Designing a minibinder against D-allulose-6-phosphate 3-epimerase

The chemical problem at this site was one of mixed character. Its helices and loops set nonpolar prolines, leucines and valines beside lysine, arginine and acidic side chains, so a binder had to cover greasy patches while accommodating charges of both signs. The target was D-allulose-6-phosphate 3-epimerase from Pleomorphomonas, and the binder was a miniprotein of 88 residues. Every structure and binding outcome here came from computation, not experiment.

Target sequence: MNRPAAGWIDRLPTDHLITEFSMWSSDLLRIADEVARIEPYANVIHIDASDGVFADTLLMFPEIVARIRSITDKPIHVHLMVGEPALINQINQFAAAGADAISIHAENTLLTDSGIARINELGLVAGVVLKVDTPVAKLIRHLPRVQLVTLFGAGIGEREGISQSATQRLEEARKYIAGVPSDHRIVLVADGAIREDTVPLLRKAGAQAIVAGKLVFDAPDLGKRMEWLKSL

Starting binder sequence: MSPRLRYLLRKLAKVQNEFAAFIQRVADALNAPNGGGMTDRDKAFAVMVYEGYLVEIEYLKAKIRRQIARDAAGDDSPSDDDDYYYYA

This is the structural model for those sequences.
Amino acid sequence: MNRPAAGWIDRLPTDHLITEFSMWSSDLLRIADEVARIEPYANVIHIDASDGVFADTLLMFPEIVARIRSITDKPIHVHLMVGEPALINQINQFAAAGADAISIHAENTLLTDSGIARINELGLVAGVVLKVDTPVAKLIRHLPRVQLVTLFGAGIGEREGISQSATQRLEEARKYIAGVPSDHRIVLVADGAIREDTVPLLRKAGAQAIVAGKLVFDAPDLGKRMEWLKSL
Amino acid sequence: MSPRLRYLLRKLAKVQNEFAAFIQRVADALNAPNGGGMTDRDKAFAVMVYEGYLVEIEYLKAKIRRQIARDAAGDDSPSDDDDYYYYA
Repeated sequence: MNRPAAGWIDRLPTDHLITEFSMWSSDLLRIADEVARIEPYANVIHIDASDGVFADTLLMFPEIVARIRSITDKPIHVHLMVGEPALINQINQFAAAGADAISIHAENTLLTDSGIARINELGLVAGVVLKVDTPVAKLIRHLPRVQLVTLFGAGIGEREGISQSATQRLEEARKYIAGVPSDHRIVLVADGAIREDTVPLLRKAGAQAIVAGKLVFDAPDLGKRMEWLKSL
Repeated sequence: MSPRLRYLLRKLAKVQNEFAAFIQRVADALNAPNGGGMTDRDKAFAVMVYEGYLVEIEYLKAKIRRQIARDAAGDDSPSDDDDYYYYA
């Protein structure tokens, strides 16, 4: 079975930026080739999925995770943009497909606690995600049970612009995370509007990881791009 | 009562019940023979979680107040508050 060794989340880099490669930005007709190409560089393979209601698009699905799992042992982190009717079922399906981490939205108030509990019961890394307009303080009560926190710097599905508050929101999240016992590591992830001109600002604001799409998949020289990301 | 207001009230009730359960767990830990392993660090974290519940409850109460005002005005338009699943 092609899975990362237990404890992989605690072994992610602490001295440079972690890069998650968002497969939605890859050549979707050549995903296996894209995985092989990025594998020497990727800390995490990132999969986005939606129910078509929480976000307007469907994105990826459990079978593609299973296919990726069969060809790599890299950590697979699934971001579920899925509302309450489908949430628990989709957690179960992506876990069975071979996800190593699943992040769900705090905006799912009725089922967020149950969803996090389910991810942990399945032996996966749990994460929580906030949309760009959701108060950062909604993270606080979830911090004991998650190891990933993701903040969006732009609206879901948008690739242009960055919210003027994006860096302020990361700084606020970093403050709350600093209150967590030091033996409980939480990785602060920035997603949305990840570009050459934004990443240095996000890193300075406290991002420990980024979800990179075209920044990495369309880079003319991936090796040089990754050297630059590690220098920030 | 509008479907959206009913949905928001269910959310508030759920968070309040979880808060009560959290308070009970802390009380049980403090009443254990050796404090249930609640170090000064554990207590500080519990205070942070307690404050997080207060923030979320006030956030939901504000949404509810806005929804009451919208219902009184007959405003059936979609809310900017991103409550996607209040229809059933």

In the starting model, the binder's first helix lay against target Thr109, Leu110 and Asp113. Its second helix ran from target Pro135, past Lys138, Arg141 and Pro144, to Val180 and Pro181, and its tail reached target Val53. Each variant carried one mutation and was compared with the reference, the best design up to that point. Mutated residues always belonged to the binder.

1. The predicted verdict on alanine in place of Glu56, in the second helix, was essentially unchanged binding. The glutamate had formed salt bridges with target Lys138 and Arg141, whereas alanine rested against target Pro135. The binder shifted, and its Phe45 and Met48 gained contact with target Ile140, which may have offset the lost charge pairs. The starting design remained the reference.

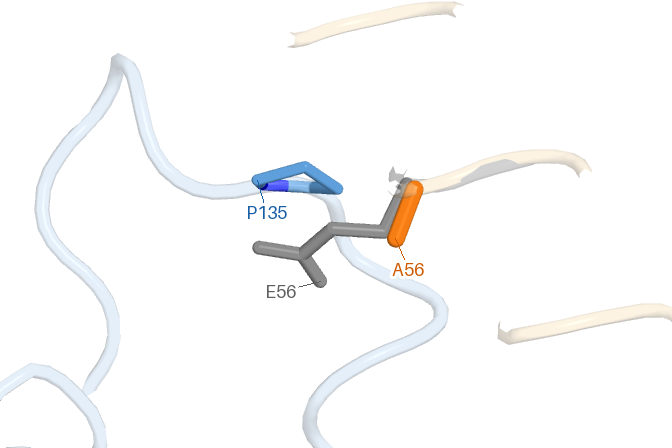
Alanine in place of Glu56 near target Pro135, with the old side chain gray, the new one orange and target residues blue. Each close-up shows one of several predicted models, with close polar atoms joined by dashes; the description keeps to bonds found in a majority of the models.

2. Lysine in place of Glu56 seemed, in the prediction, to hurt binding, and was dropped. No reliable bound arrangement emerged. Since alanine had been tolerated, losing the salt bridges was probably not the whole cause; a positive charge facing target Lys138 and Arg141 would have added repulsion.

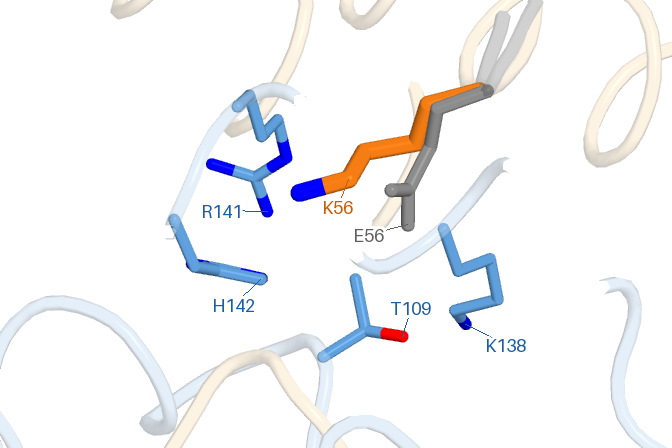
Lysine in place of Glu56, laid onto the earlier pose, with target Thr109, Lys138, Arg141 and His142.

3. With asparagine in place of Tyr84, in the tail, predicted binding was stronger than for the reference. The tyrosine had only grazed target Val53, Phe54 and Lys131, and the smaller, polar asparagine grazed just Lys131. These contacts did not explain the gain. The variant became the new reference.

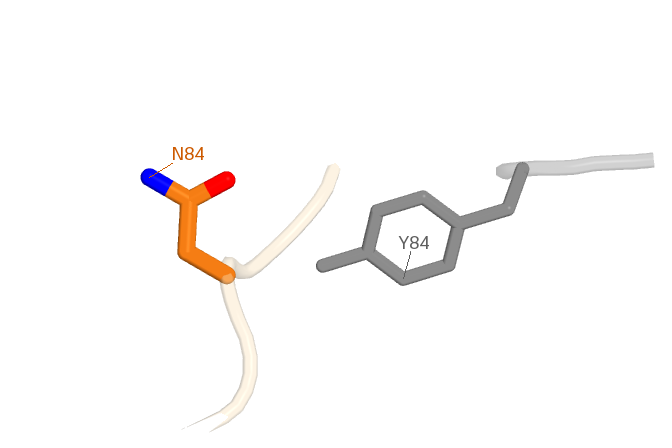
Asparagine in place of Tyr84, with no target residue close enough to be drawn.

4. With tryptophan in place of Ala88, the last residue, computed affinity was maintained. Neither side chain made lasting contact with the target, so the large ring apparently had no surface to cover. The reference stayed as it was.

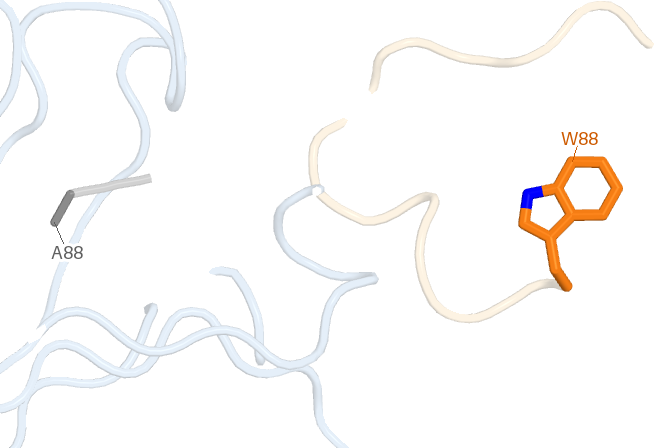
Tryptophan in place of Ala88, with no target residue close enough to be drawn.

5. Between the reference and the variant with leucine in place of Phe45, neither was clearly the better predicted binder. From the second helix, the phenyl ring had lain against target Pro144, Val180, Pro181 and His184. In a shifted pose, leucine kept only Pro181. A smaller nonpolar side chain thus appeared sufficient, but it offered no advantage and was not kept.

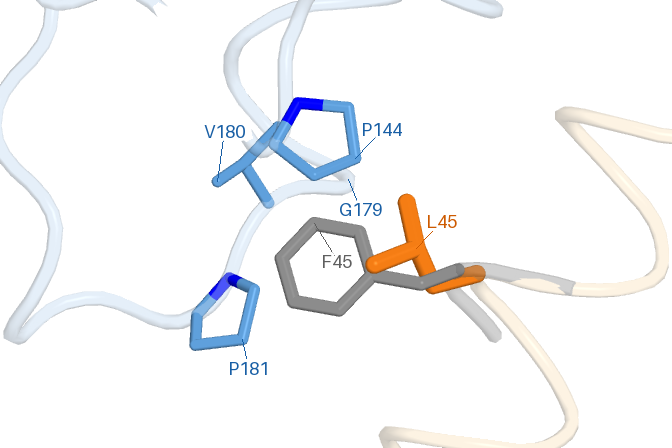
Leucine in place of Phe45, with target Pro144, Gly179, Val180 and Pro181.

6. Glutamine in place of Tyr59 was predicted to leave a far poorer binder, and was discarded. The tyrosine, on the second helix, had rested against target Pro135 and Lys138; with glutamine, the complex could not be placed with confidence. A flexible amide was presumably a poor substitute for a flat ring against proline and the hydrocarbon stem of lysine.

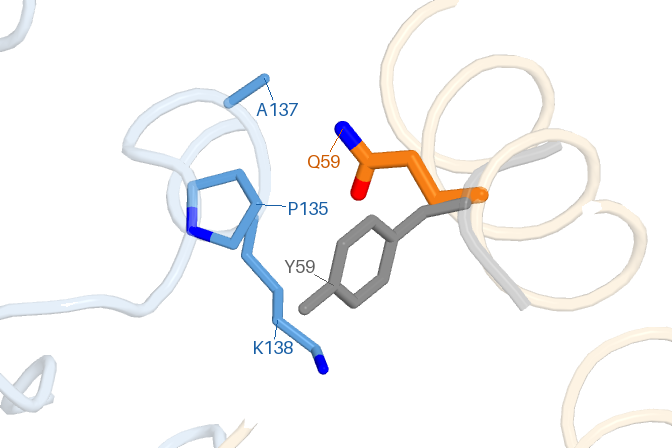
Glutamine in place of Tyr59, with target Pro135, Ala137 and Lys138.

7. For glutamate in place of Phe45, the computed verdict was reduced binding. The model gave no dependable pose to replace the one in which the ring met target Pro144, Val180, Pro181 and His184. Because leucine had been accepted, the likely trouble was the cost of stripping water from a carboxylate against a largely nonpolar patch. Phe45 stayed.

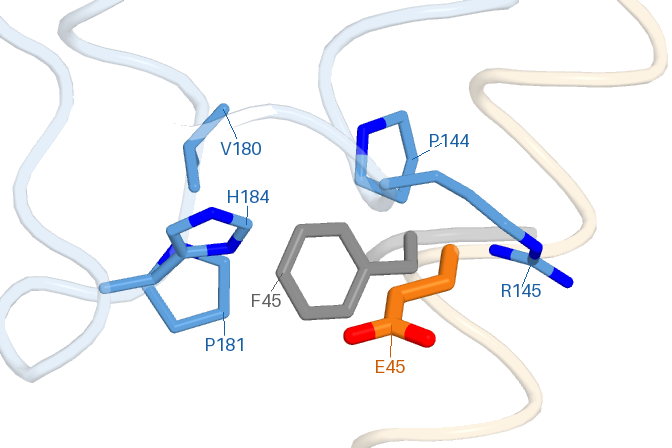
Glutamate in place of Phe45, with target Pro144, Arg145, Val180, Pro181 and His184.

8. Arginine in place of Gly52 appeared to hurt predicted binding severely. The glycine, in the second helix, had sat just within reach of target Ile140 and Arg141, and the variant found no convincing way to dock. Arginine may have been too bulky for the gap, repelled by the target's positive charges, or both. Glycine was retained.

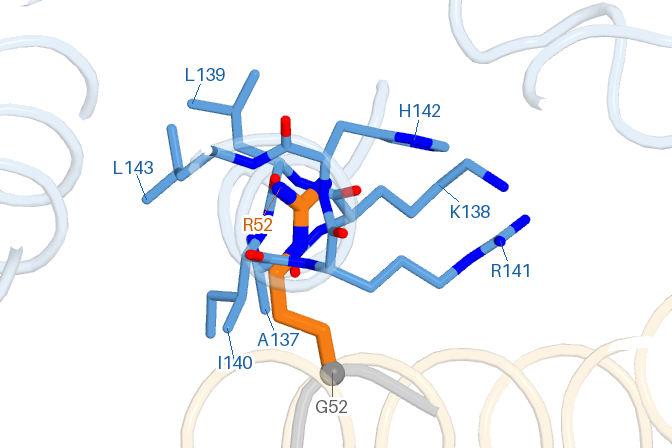
Arginine in place of Gly52, laid onto the earlier pose, with the target stretch from Ala137 to Leu143.

9. With lysine in place of Tyr85, modelled binding was about the same as for the reference. This tail tyrosine had leaned on target Phe54 and Lys131, while lysine formed a salt bridge with target Asp56 instead. The binder's first helix also gained contacts at target Leu110 and Asp113. The exchange seemed roughly even, and was not adopted.

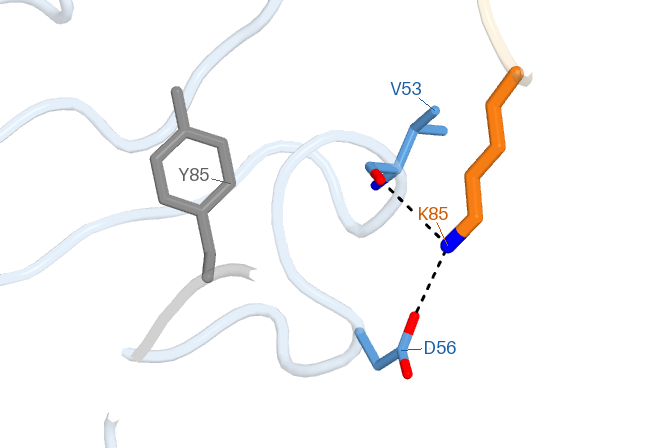
Lysine in place of Tyr85, with target Val53 and Asp56.

10. Following the introduction of arginine in place of Tyr87, expected affinity decreased. The tyrosine had had no persistent partner on the target, and arginine merely brushed target Val53 in a shifted pose. The contacts offered no clear reason for the loss, and the mutation was set aside.

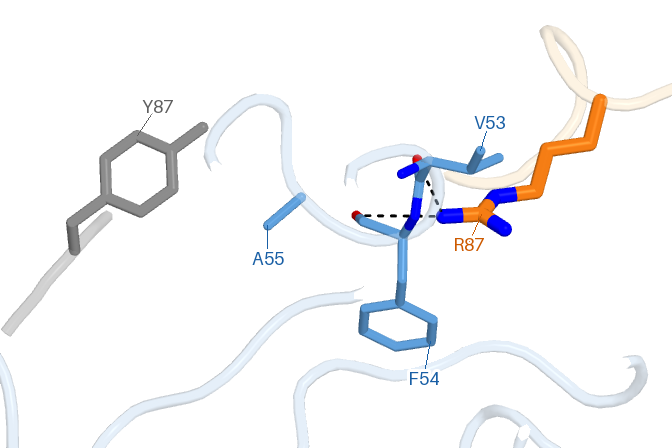
Arginine in place of Tyr87, with target Val53, Phe54 and Ala55.

11. Of the reference and the variant with tyrosine in place of Val49, the better predicted binder was the variant, by a wide margin. From the second helix, valine had reached only target Pro144. Tyrosine lay against target Ile140, Arg141 and Pro144 and hydrogen bonded to the backbone of Arg141, so it probably both filled space and anchored the helix. The pose shifted as well: binder Arg4 and Lys11 gained salt bridges with target Glu84 and Asp113, respectively, while binder Lys14 left target Leu110. This variant became the reference, with Asn84 carried along.

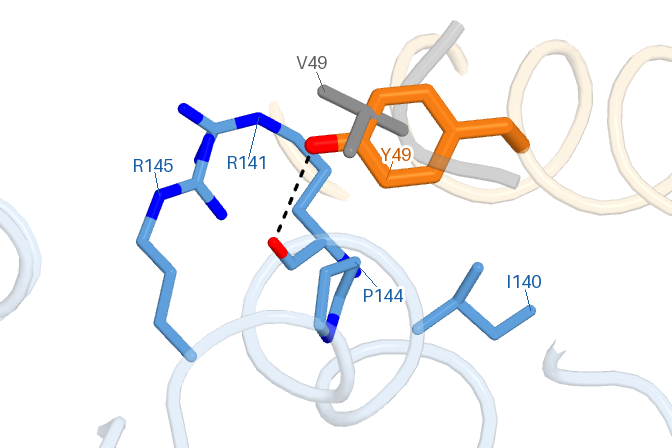
Tyrosine in place of Val49, with target Ile140, Arg141, Pro144 and Arg145.

12. Serine in place of Asp80 was predicted to leave binding much as it was. Neither residue, in the tail, engaged the target steadily. Elsewhere, binder Arg4 lost its salt bridge with target Glu84 and binder Lys63 its hydrogen bond to the backbone of target Glu107, which suggested that neither link was essential. The reference was unchanged.

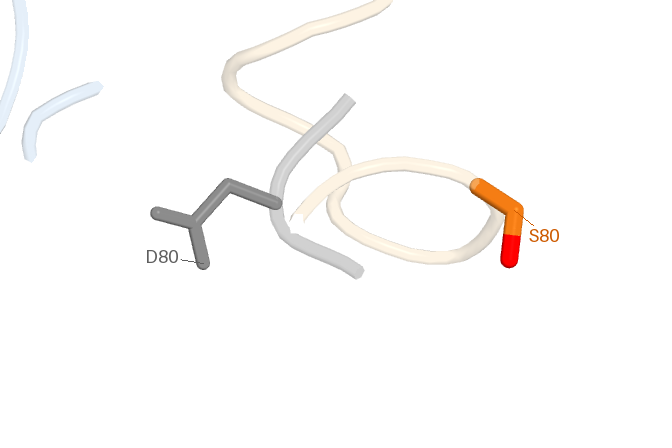
Serine in place of Asp80, with no target residue close enough to be drawn.

13. The modelled verdict on isoleucine in place of Arg41 was greatly reduced binding. This second-helix arginine had hydrogen bonded to the backbone of target Ala178 and Val180, at the end of a helix, and lain against Pro181. The variant yielded no trustworthy pose, plausibly because a short, branched hydrocarbon could not donate hydrogen bonds to backbone carbonyls. Arg41 was kept.

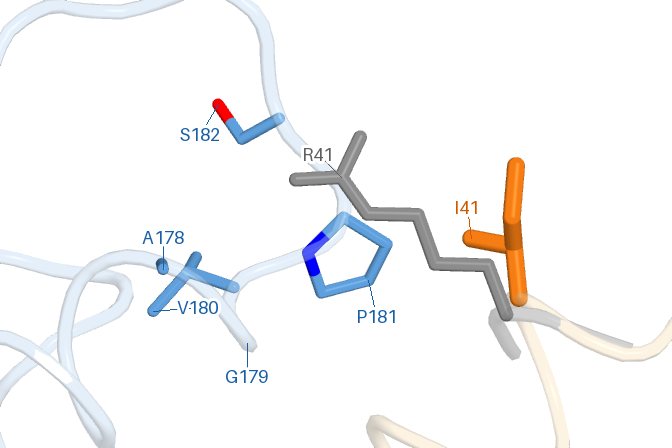
Isoleucine in place of Arg41, laid onto the earlier pose, with the target stretch from Ala178 to Ser182.

14. Histidine in place of Tyr59 seemed to do little to predicted binding. In the current reference, tyrosine contacted target Glu107 and Lys138; histidine settled against target Pro135 in a shifted pose. The binder's first helix lost salt bridges, but its Tyr7 gained a hydrogen bond to target Glu84. Set beside the glutamine result, this suggested that an aromatic ring mattered more than the tyrosine hydroxyl. The reference stood.

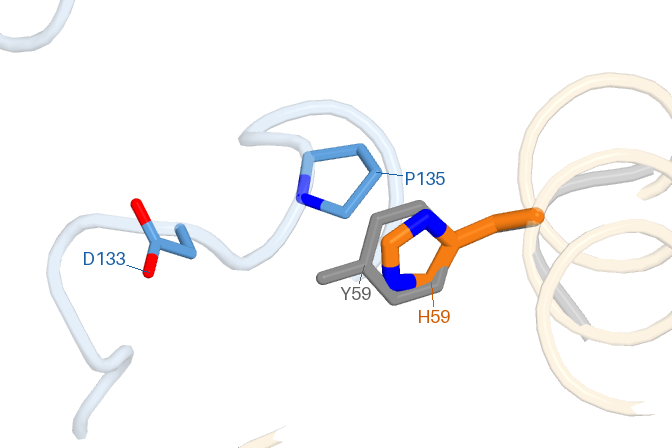
Histidine in place of Tyr59, with target Asp133 and Pro135.

15. With tryptophan in place of Tyr59, computed binding was stronger than for the reference. The indole kept tyrosine's contacts with target Glu107 and Lys138, extended over Thr109, Thr134 and Pro135, and hydrogen bonded to Thr109. Binder Lys63 lost its hydrogen bond to target Glu107, and binder Tyr87 its contact with target Leu59, but the broader ring and its NH donor apparently outweighed these losses. The variant became the reference, retaining Asn84 and Tyr49.

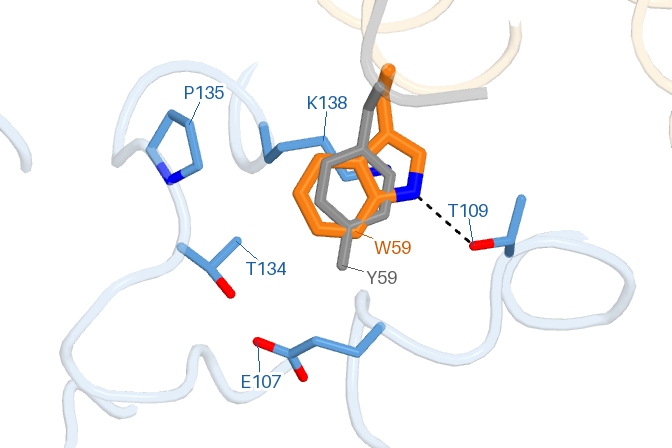
Tryptophan in place of Tyr59, with target Glu107, Thr109, Thr134, Pro135 and Lys138.

16. With methionine in place of Asp81, predicted affinity held steady. This tail aspartate had skimmed target Glu107 and Thr109, whereas methionine lay against target Phe54. A nonpolar contact made from a presumably mobile loop seemed to be worth little, and the mutation was not carried forward.

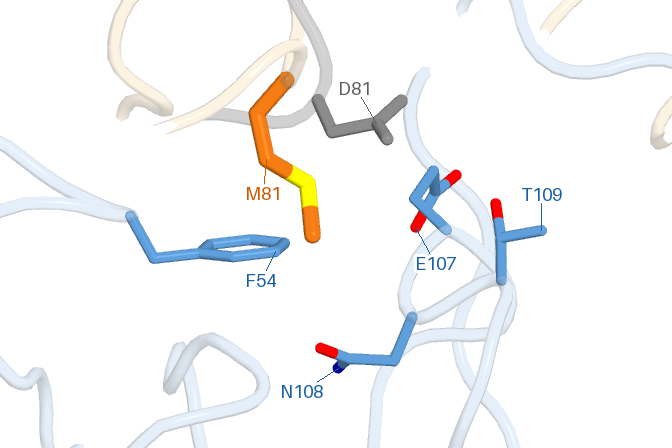
Methionine in place of Asp81, with target Phe54, Glu107, Asn108 and Thr109.

17. Between the reference and the variant with phenylalanine in place of Tyr53, the prediction favored neither. Both rings lay against target Arg141 from the second helix, so the hydroxyl appeared to contribute little. Tyr53 was left in place.

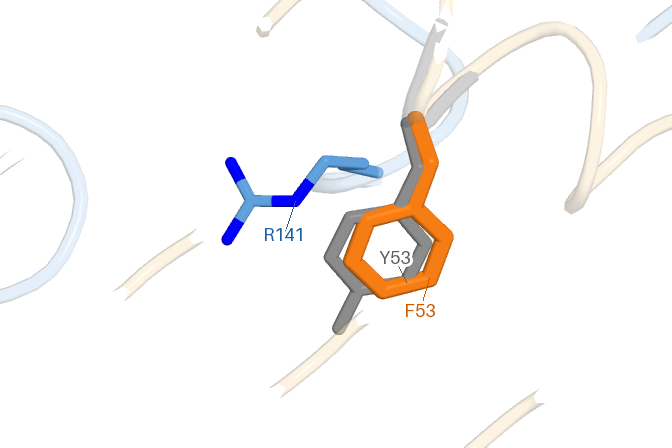
Phenylalanine in place of Tyr53, with target Arg141.

The best design overall was variant 15, with asparagine in place of Tyr84, tyrosine in place of Val49 and tryptophan in place of Tyr59. It was predicted to bind far better than the starting design, and its interface was modelled with confidence.

Final binder sequence: MSPRLRYLLRKLAKVQNEFAAFIQRVADALNAPNGGGMTDRDKAFAVMYYEGYLVEIEWLKAKIRRQIARDAAGDDSPSDDDDNYYYA

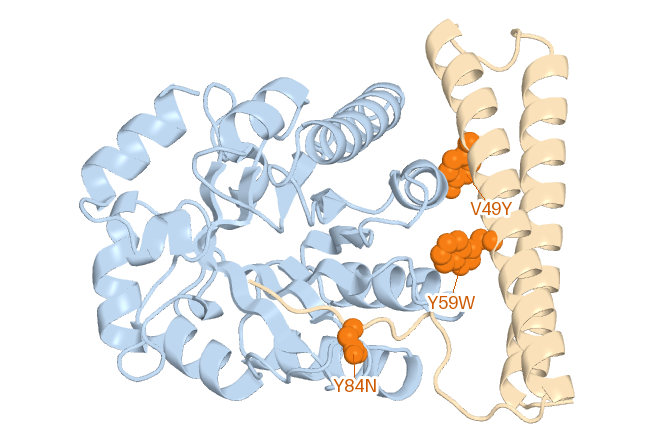
The final complex, with the target pale blue, the binder pale orange and the side chains that differ from the start as orange spheres.

Taken together, the predictions favored an interface carried by the binder's second helix, with aromatic side chains that could both cover surface and donate a hydrogen bond. Tyrosine at binder position 49 did this at target Ile140, Arg141 and Pro144, and tryptophan at 59 did so between target Thr109, Pro135 and Lys138. They also favored arginine at binder position 41, bonded to the target backbone at Ala178 and Val180, a nonpolar residue at 45 and glycine at 52. Either phenylalanine or tyrosine served at 53. Glutamate at 56 paired with target Lys138 and Arg141, although alanine did about as well. The first helix added contacts around target Leu110 and salt bridges that came and went, but it was never mutated.

The predictions argued against positive side chains at binder positions 52 and 56, near target Lys138 and Arg141, and against a negative charge at 45, glutamine at 59 or isoleucine at 41. In the tail, they favored asparagine at 84 and disfavored arginine at 87, for reasons the contacts did not reveal, and they gave no reward for simply adding nonpolar bulk there.